# An antibody Fv against a Lactobacillales acylphosphatase

The surface covered by this antibody Fv, on an acylphosphatase from Lactobacillales, took in a glycine-rich loop, the helix that follows it, a nearby proline-bearing loop and the C-terminal tail. Every structure and binding effect described here was predicted by computation rather than measured.

Target sequence: MKAVKIIVKGLVQGVGFRYTTKMLADELKIKGKVVNMPDGSVYIEAQSTDEASLEQFIAGVESSPSPAGRVDEMEVSEMKPKEYSRFSVIYR

Starting Fv: VH: QVQLQESGPGLVKPSQTLSLTCSFSGFSLSDEGVGVGWIRQPSGKGLEWLAHIDFQGSKVYNPSLKSRLTISKDTSKNQVSLKITSVTAADTAVYFCAHLDEDFLAFDYWGQGTLVTVSS VL: DIQMTQSTSSLSASVGDRVTITCRASQSLGIRVNWYQQKPGKAVKLLIYYASNLQSGVPSRFSGSGSGTDYTLTISSLQQEDFATYFCQQAYTLLFTFGQGTKLEIK

Modelled complex:
């Protein structure tokens, strides 16, 4: 099980980014969450037992899962896997 | 218990400015992922989206009408306003405001609409 | 801009019928299409979001599907209260456009 944190900046709030990230995650069988942050960024936790699927997810996020959005910056770091049974959109 | 209600002038003369107000409850434009949009419907015709404004103050206008439209919000009053300048008979329609869910890009709650007639 | 076409402007059907309403997009939208119901004197209701997801409180006889450029709204067994006008809407960009509407009338 490999797990990452992702922080994305750009035109990523108000453009359907969170739900389309969930669609991408579900297609790739990624578990985790996506959250809008107060500073206008989007925070993602993603994990998978399939490292190739996780890399495809990261690439899809960088390209923006939403056609209305645009990712200008992306930061990826490792994290400890959590008890995720699904990928969820989280509201603060 | 989300509710929206449109208010407008009913009758407007050609060349004047049409002003509309959307008053809402059950949500706030400080809530993340929320917007309010305006949609109109001429009698016997389809729906035409006009503009929307969201929780960040981002404004999007229908390109065919952009030069005539101004959308604004007053978050403390739970109100969104739309102005349409230089109206003609083609602007006669029922005007709706609606809650925009920015995760689905869907108008999931609508007001009942207010009729505006442009006539001399 | 993205055009949404509902080629059938009105459709007659009887209570109990299976009804299908179609919508075509001017480009591929994936699943990014929503459906609405409008009855005279009532607020417009969201029925389906993102092609096939049923909005809360909408009866299970409503369903949606779509891929590529073609989208459908299906009512599996038509009820008296389902006589209304139905609109599709593209959710691909923030420059929203609607189909022209399909009026479903009682036969």
């Amino acid at each position: 099980m490999k797990a990452v944190k992702i922080i994305v900046k750009g035109l990523v709030q108000g453009v359907g980014f969170r739900y389309t990230t969930k669609m991408l995650a579900d297609e790739l069988k990624i578990k985790g969450k996506v959250v809008n942050m107060p500073d206008g960024s989007v925070y993602i936790e993603a994990q998978s037992t399939d490292e190739a699927s996780l890399e495809q997810f990261i690439a899809g996020v960088e390209s923006s899962p939403s056609p209305a959005g645009r990712v200008d910056e992306m930061e990826v770091s490792e994290m400890k896997p959590k008890e995720y049974s699904r990928f969820s959109v989280i509201y603060r | 218990q989300v509710q929206l209600q449109e208010s407008g002038p009913g009758l407007v003369k050609p060349s004047q400015t049409l002003s509309l107000t959307c008053s809402f409850s059950g949500f706030s434009l400080s809530d993340e992922g929320v917007g309010v949009g305006w949609i109109r419907q001429p009698s016997g015709k389809g729906l035409e989206w006009l503009a929307h404004i969201d929780f960040q103050g981002s404004k999007v206008y229908n390109p065919s009408l952009k030069s005539r439209l101004t959308i604004s919000k007053d978050t403390s009053k739970n109100q969104v306003s739309l102005k349409i300048t230089s109206v003609t008979a083609a602007d006669t329609a029922v005007y709706f405001c609606a809650h925009l869910d920015e995760d689905f890009l869907a108008f999931d709650y609508w007001g009942q609409g207010t009729l505006v007639t442009v006539s001399s | 801009d993205i055009q949404m076409t509902q080629s059938t402007s009105s459709l007659s059907a009887s209570v109990g019928d299976r009804v299908t309403i179609t919508c075509r997009a001017s480009q591929s939208l994936g699943i990014r299409v929503n459906w609405y119901q409008q009855k005279p004197g009532k607020a417009v209701k969201l029925l389906i979001y993102y092609a096939s997801n049923l909005q809360s409180g909408v009866p299970s006889r409503f369903s949606g599907s779509g891929s590529g450029t073609d989208y459908t709204l299906t009512i599996s067994s038509l009820q008296q209260e389902d006589f209304a006008t139905y609109f599709c809407q593209q959710a691909y960009t923030l420059l929203f456009t609607f189909g022209q509407g399909t009026k479903l009338e009682i036969k």

Numbering runs sequentially along each chain and follows no antibody scheme. Binder residues are marked heavy or light, and all others belong to the target. Each trial was made on the template, meaning the best design up to that point, and compared with it.

In the starting model, heavy Glu32 and heavy Asp103 formed salt bridges with target Arg18. Heavy Glu102 and heavy Leu105 lay along the target's Gly14 to Gly16 loop. Heavy Phe104, light Ile31 and light Tyr50 covered the helix at Tyr19 and Met23, while light Arg32 and light Tyr92 rested against Pro67.

## The Val15 loop and the surroundings of Arg18

Trial 1 changed light leucine 94 to asparagine, in CDR-L3. Put simply, the binder was predicted to stick to the target far less tightly. The leucine had only grazed target Gly14, Val15 and Ala68, yet the variant could not be placed reliably on the target. A polar amide may be a poor match for this small, nonpolar patch.

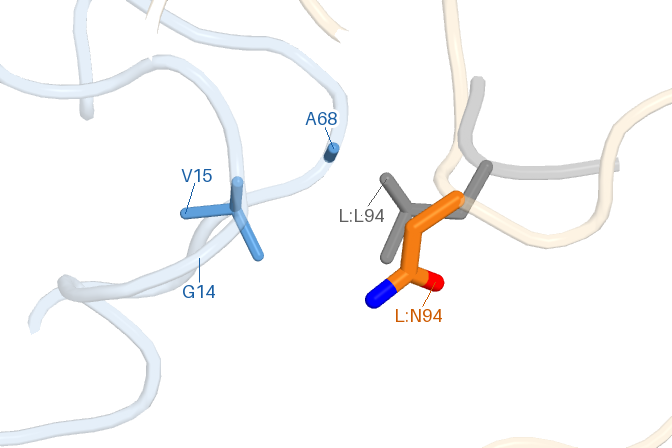
Light leucine 94 to asparagine, with the old side chain in gray, the new one in orange, and target Gly14, Val15 and Ala68 in blue. Each close-up shows one of several predicted models, with close polar atoms joined by dashes; the text counts only contacts that most of the models share.

In trial 2, heavy aspartate 103 to lysine together with light tyrosine 50 to valine greatly weakened predicted binding. The aspartate, in CDR-H3, had paired with target Arg18 and hydrogen-bonded to Tyr91, and the CDR-L2 tyrosine had lain against Tyr19 and Met23. No dependable model of the complex emerged. Charge repulsion and lost cover over the helix were both plausible causes, and the trial could not separate them.

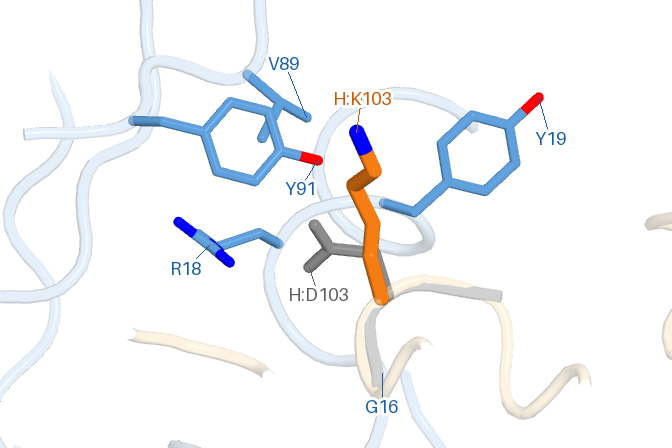
Heavy aspartate 103 to lysine, laid onto the template's pose near target Arg18, Tyr19 and Tyr91.

Following heavy aspartate 103 to tryptophan in trial 3, the modelled complex was far less stable. The binding geometry was again unresolved, this time after a single change. Tryptophan is bulky and cannot form a salt bridge with target Arg18, which suggested that the site needed a small, acidic side chain.

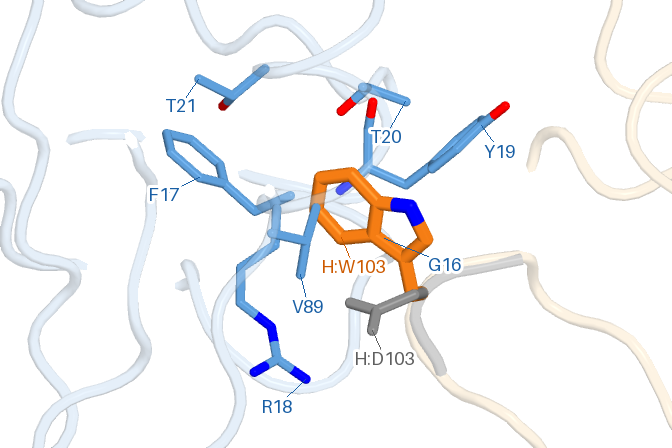
Heavy aspartate 103 to tryptophan, laid onto the template's pose beside target Gly16 through Thr21 and Val89.

Trial 4 changed heavy glutamate 32 to aspartate, in CDR-H1, and the binder was predicted to hold the target much more tightly. The glutamate had paired with target Arg18 and leaned on Arg92. Aspartate kept the salt bridge and formed hydrogen bonds to Asn36 and the backbone of Arg92. Being one methylene shorter probably placed the same charge where these partners could all reach it. This variant became the template.

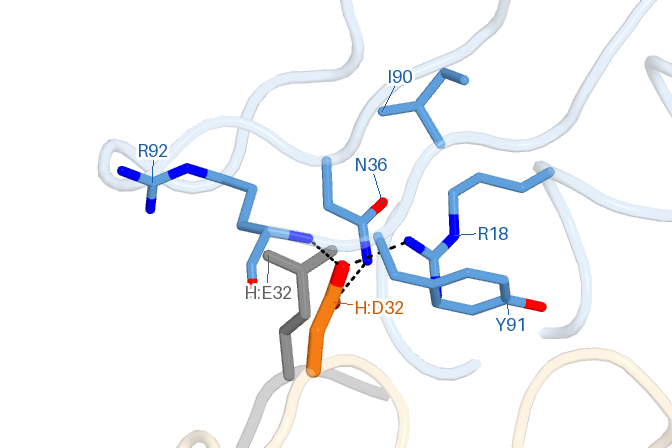
Heavy glutamate 32 to aspartate among target Arg18, Asn36, Tyr91 and Arg92.

In trial 5, heavy leucine 105 to phenylalanine sharply weakened computed binding. This CDR-H3 leucine had sat against target Val15, and the variant found no clear position on the target. Both side chains are hydrophobic, so the likelier difficulty was the size or flat shape of the ring.

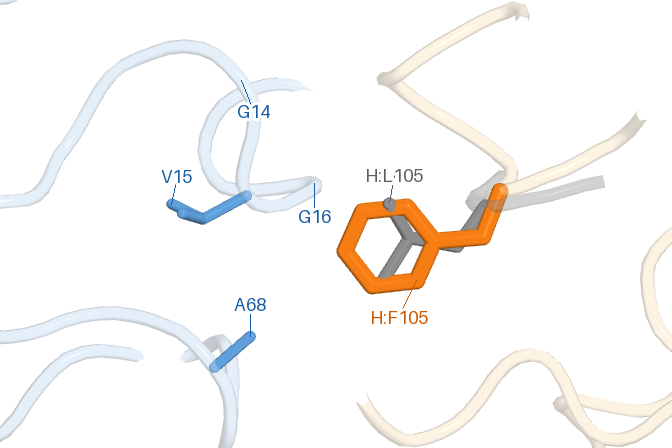
Heavy leucine 105 to phenylalanine beside target Gly14, Val15, Gly16 and Ala68.

After trial 6 combined heavy aspartate 32 to valine with heavy leucine 105 to serine, the complex was predicted to be much less stable. No trustworthy contacts could be read from it. Valine has no carboxylate for target Arg18 and Asn36, and serine offers Val15 little nonpolar surface, so either change could have contributed.

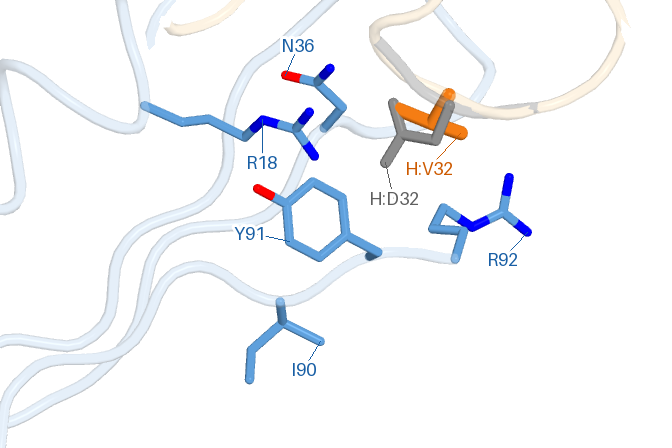
Heavy aspartate 32 to valine, laid onto the template's pose near target Arg18, Asn36 and Arg92.

Trial 7 paired heavy aspartate 32 to threonine with heavy leucine 105 to tyrosine. In short, the binder was expected to stick far less tightly, and its placement was uncertain. Threonine can form hydrogen bonds but brings no charge to target Arg18, while tyrosine may have fitted against Val15 as awkwardly as phenylalanine seemed to.

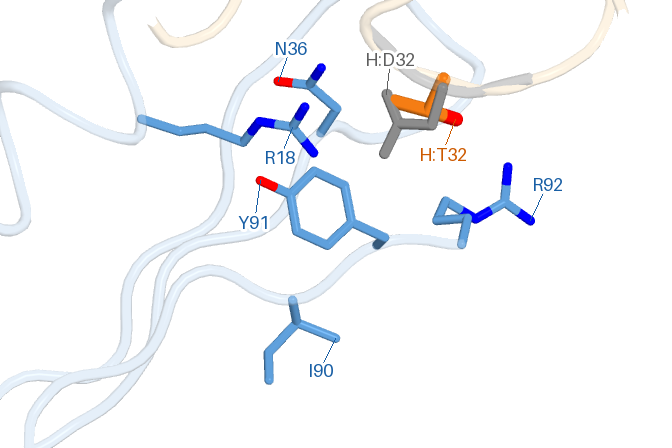
Heavy aspartate 32 to threonine, laid onto the template's pose near target Arg18, Asn36 and Arg92.

## The Gly14 to Gly16 backbone and its flanks

Heavy aspartate 32 to leucine and heavy glutamate 102 to phenylalanine, made together in trial 8, greatly reduced predicted binding. The CDR-H3 glutamate had rested on target Gly14, with a backbone hydrogen bond to Gly16. The variant gave no reliable arrangement to inspect. Losing the acid beside Arg18 was a plausible cause, although the ring may also have played a part.

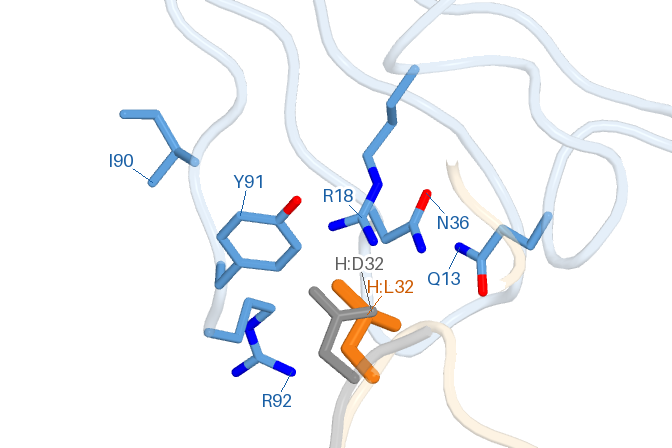
Heavy aspartate 32 to leucine, laid onto the template's pose near target Gln13, Arg18, Asn36 and Arg92.

Following heavy glutamate 102 to glycine and light arginine 32 to phenylalanine in trial 9, the modelled complex was far more stable. Glycine gave up the contact with target Gly14, but its backbone now bonded to that of Val15 as well as Gly16, perhaps because the loops could approach more closely. In CDR-L1, phenylalanine lost the arginine's hydrogen bond to the Pro65 backbone, stayed against Pro67 and also covered Thr20.

Elsewhere, light Leu94 settled onto Ala68, while packing was lost between heavy Asp103 and Tyr91 and between light Tyr50 and Met23. Neither change could be credited alone, and both entered the template.

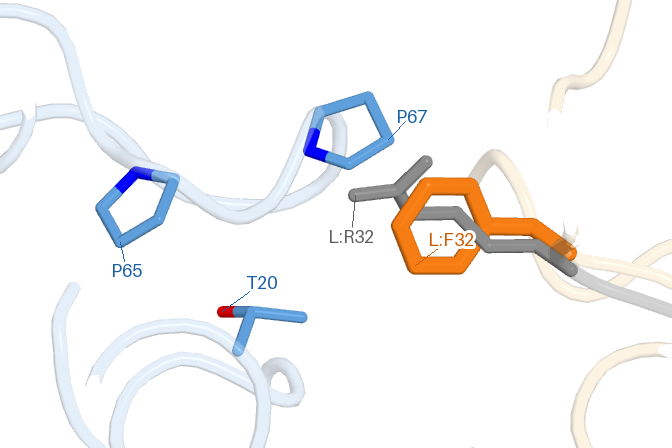
Light arginine 32 to phenylalanine beside target Thr20, Pro65 and Pro67.

Trial 10 changed heavy aspartate 32 to tryptophan and heavy leucine 105 to threonine, which left the binder with a much looser predicted grip. Tryptophan lay across target Asn36, Met37 and Pro38, without the salt bridge to Arg18 or the hydrogen bond to Asn36. Threonine still touched Val15. Heavy Gln56 also let go of Gln13, and heavy Asp103 lost its hydrogen bond to Tyr91 while packing against Arg18. The new packing apparently could not replace the polar network.

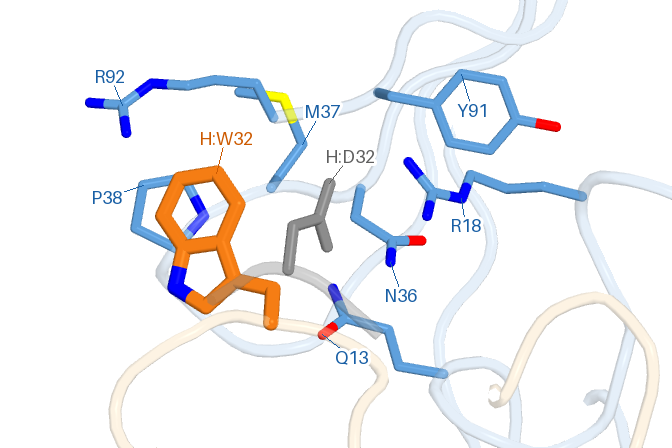
Heavy aspartate 32 to tryptophan with target Arg18, Asn36, Met37 and Pro38.

In trial 11, heavy phenylalanine 55 to histidine with heavy glycine 102 to asparagine strongly weakened computed binding. The CDR-H2 phenylalanine had pressed against target Gln13, which histidine scarcely reached. Asparagine touched Gly14 and kept the backbone bond to Gly16, but not the one to Val15. Either loss might have accounted for the drop.

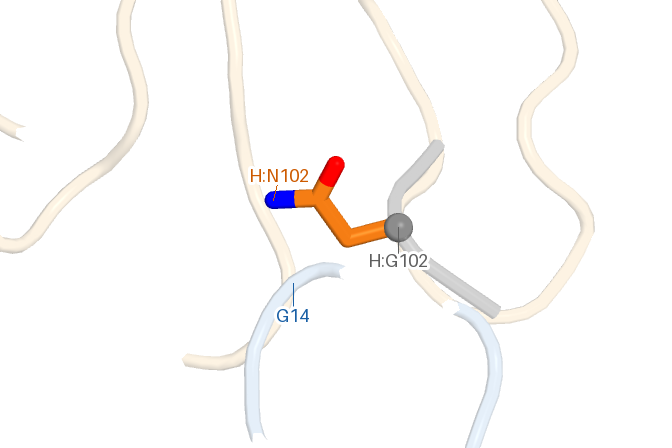
Heavy glycine 102 to asparagine next to target Gly14.

With heavy glycine 33 to tyrosine and heavy glycine 102 to leucine in trial 12, the complex was predicted to be less stable. Heavy Gly33 had only brushed target Arg18, whereas tyrosine lay against Tyr91, and neighbouring heavy Asp32 gained backbone hydrogen bonds to Arg18 and Asn36. Leucine, however, traded the Val15 backbone bond for contact with Gly14. Packing was also lost from heavy Gln56 to Gln13 and from light Leu94 to Val15 and Ala68. The losses seemed to outweigh the gains.

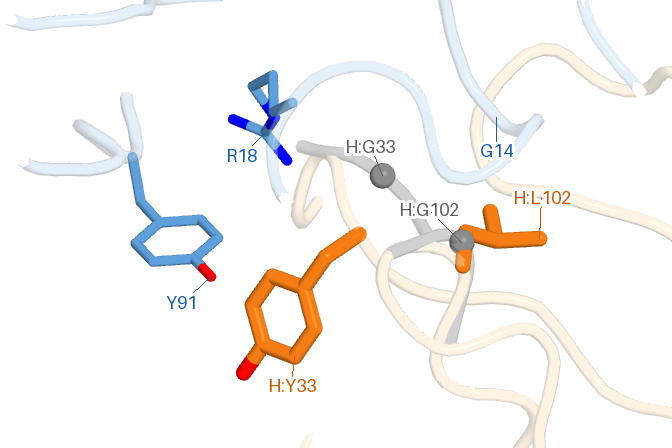
Heavy glycine 102 to leucine and heavy glycine 33 to tyrosine, with target Gly14, Arg18 and Tyr91.

Trial 13 combined heavy glycine 102 to phenylalanine with light asparagine 53 to aspartate. Put simply, the binder was expected to stick less tightly. Light position 53, in CDR-L2, only skimmed target Tyr19 before and after. Phenylalanine rested on Gly14 and lacked the backbone bond to Val15, which also lost its packing with light Leu94. Heavy Asp103 and heavy Leu105 gained contact with Tyr91 and Gly16, respectively. The pattern pointed to heavy position 102 without isolating it.

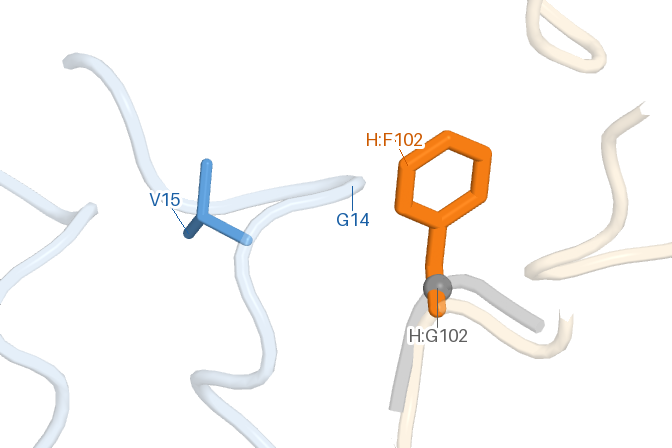
Heavy glycine 102 to phenylalanine beside target Gly14 and Val15.

Heavy aspartate 32 to threonine plus heavy glycine 102 to threonine, in trial 14, weakened predicted binding by a wide margin. Heavy Thr32 kept a hydrogen bond to target Asn36 but had no salt bridge to Arg18. Heavy Thr102 touched Gly14 and bonded to Gly16 while missing Val15. As in trial 10, heavy Gln56 released Gln13 and heavy Asp103 lost its bond to Tyr91, hinting that heavy Asp32 helped to hold the surrounding contacts in place.

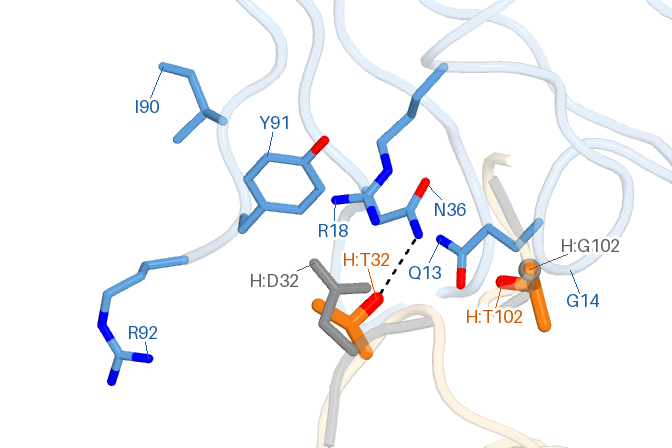
Heavy aspartate 32 to threonine and heavy glycine 102 to threonine, with target Gln13, Gly14, Arg18 and Asn36.

## The Gln13 edge and the face from Tyr19 to Pro67

Following heavy phenylalanine 55 to tyrosine in trial 15, the modelled complex was about equally stable. Packing against target Gln13 gave way to hydrogen bonds with Gln13 and Asn36. These may only have repaid the cost of taking the polar groups out of water. The template kept phenylalanine.

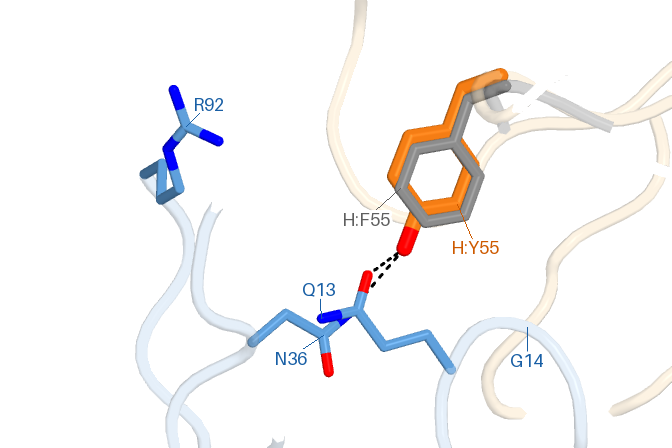
Heavy phenylalanine 55 to tyrosine near target Gln13, Gly14, Asn36 and Arg92.

Trial 16 changed heavy serine 58 to arginine and light alanine 91 to histidine, and the binder was predicted to stick more tightly. Neither original residue had made lasting contact with the target. The long arginine reached from CDR-H2 to lie along target Leu11 and hydrogen-bond to the Gln13 backbone, while the CDR-L3 histidine just grazed Ala68. Heavy Asp103 regained its packing against Tyr91, and light Tyr50 met Thr20. The gain may have come from a wider footprint, but neither change was tested alone. Both joined the template.

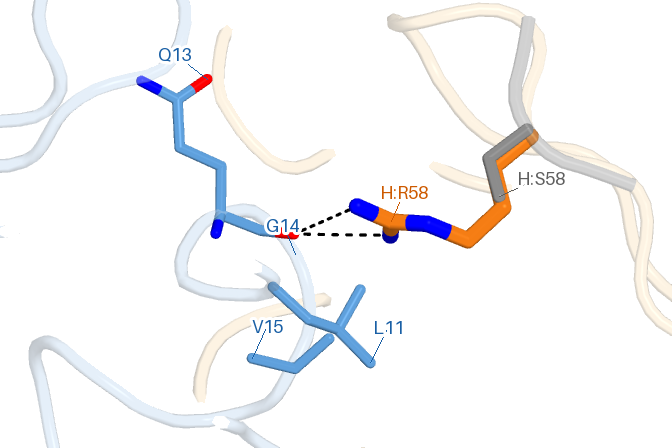
Heavy serine 58 to arginine beside target Leu11, Gln13, Gly14 and Val15.

In trial 17, heavy aspartate 32 to isoleucine with light phenylalanine 32 to glutamate severely weakened computed binding. The Fv had no well-defined position on the target. Isoleucine could not reproduce the aspartate's polar bonds to target Arg18, Asn36 and Arg92, and glutamate put a charge where a ring had covered Thr20 and Pro67. Either or both may have been costly.

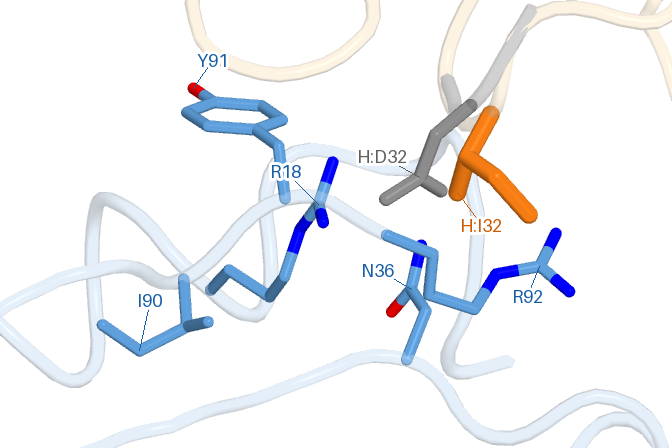
Heavy aspartate 32 to isoleucine, laid onto the template's pose near target Arg18, Asn36, Tyr91 and Arg92.

After light phenylalanine 32 to tyrosine and light tyrosine 49 to valine in trial 18, the predicted complex was about as stable as before. Light Tyr32 stayed on target Pro67 and exchanged the Thr20 contact for a hydrogen bond to the Pro65 backbone. At light framework position 49, valine fell short of Tyr19, which instead gained a hydrogen bond from light Asn53. The changes may have been individually neutral or may have cancelled out, and neither was kept.

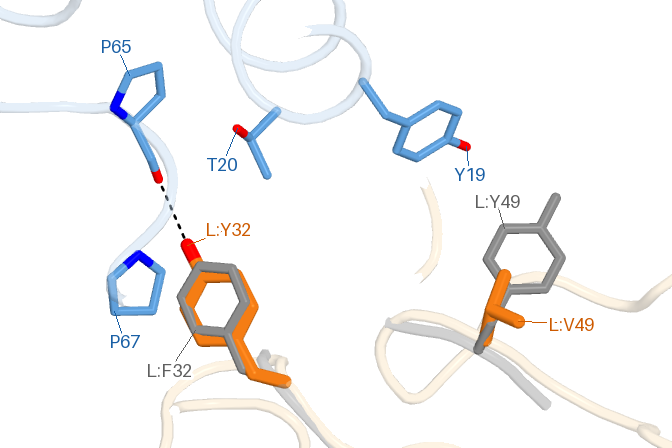
Light phenylalanine 32 to tyrosine and light tyrosine 49 to valine, with target Tyr19, Thr20, Pro65 and Pro67.

## The whole interface

The best design in the series was the template from trial 16. It carried heavy glutamate 32 to aspartate, heavy serine 58 to arginine, heavy glutamate 102 to glycine, light arginine 32 to phenylalanine and light alanine 91 to histidine. Its interface was modelled with confidence, and its predicted binding was far better than that of the starting Fv.

Final Fv: VH: QVQLQESGPGLVKPSQTLSLTCSFSGFSLSDDGVGVGWIRQPSGKGLEWLAHIDFQGRKVYNPSLKSRLTISKDTSKNQVSLKITSVTAADTAVYFCAHLDGDFLAFDYWGQGTLVTVSS VL: DIQMTQSTSSLSASVGDRVTITCRASQSLGIFVNWYQQKPGKAVKLLIYYASNLQSGVPSRFSGSGSGTDYTLTISSLQQEDFATYFCQQHYTLLFTFGQGTKLEIK

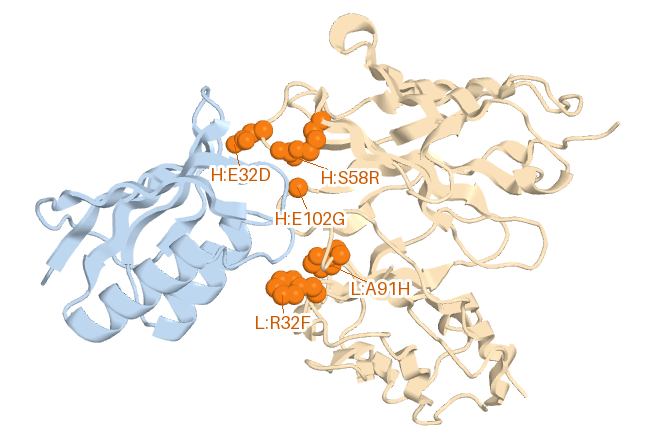
The whole final complex, with the target in pale blue, the binder in pale orange and the side chains that differ from the start as orange spheres.

The predictions favored short acids at heavy positions 32 and 103, both paired with target Arg18 and hydrogen-bonded to Asn36 or the tail. Along the Val15 loop they favored glycine at heavy 102, the only residue tried there that bonded to the Val15 backbone, although it was never varied alone. Leucines at heavy 105 and light 94 supplied the nonpolar cover beside it.

Aromatic rings at heavy 104 and light 32, 50 and 92 covered target Tyr19, Thr20 and Pro67 in the favored design, with light Ile31 on Met23. At the Gln13 edge, heavy Gln56 provided a hydrogen bond, heavy 55 accepted phenylalanine or tyrosine, and heavy Arg58 was favored in combination with light His91.

The predictions went against every variant that removed either acid, put a ring or a small polar residue at heavy 105, placed asparagine at light 94, or replaced heavy Gly102. Many of these carried a second change, but in none did added contacts elsewhere make up for disturbing the Arg18 network or the close fit to the Val15 loop.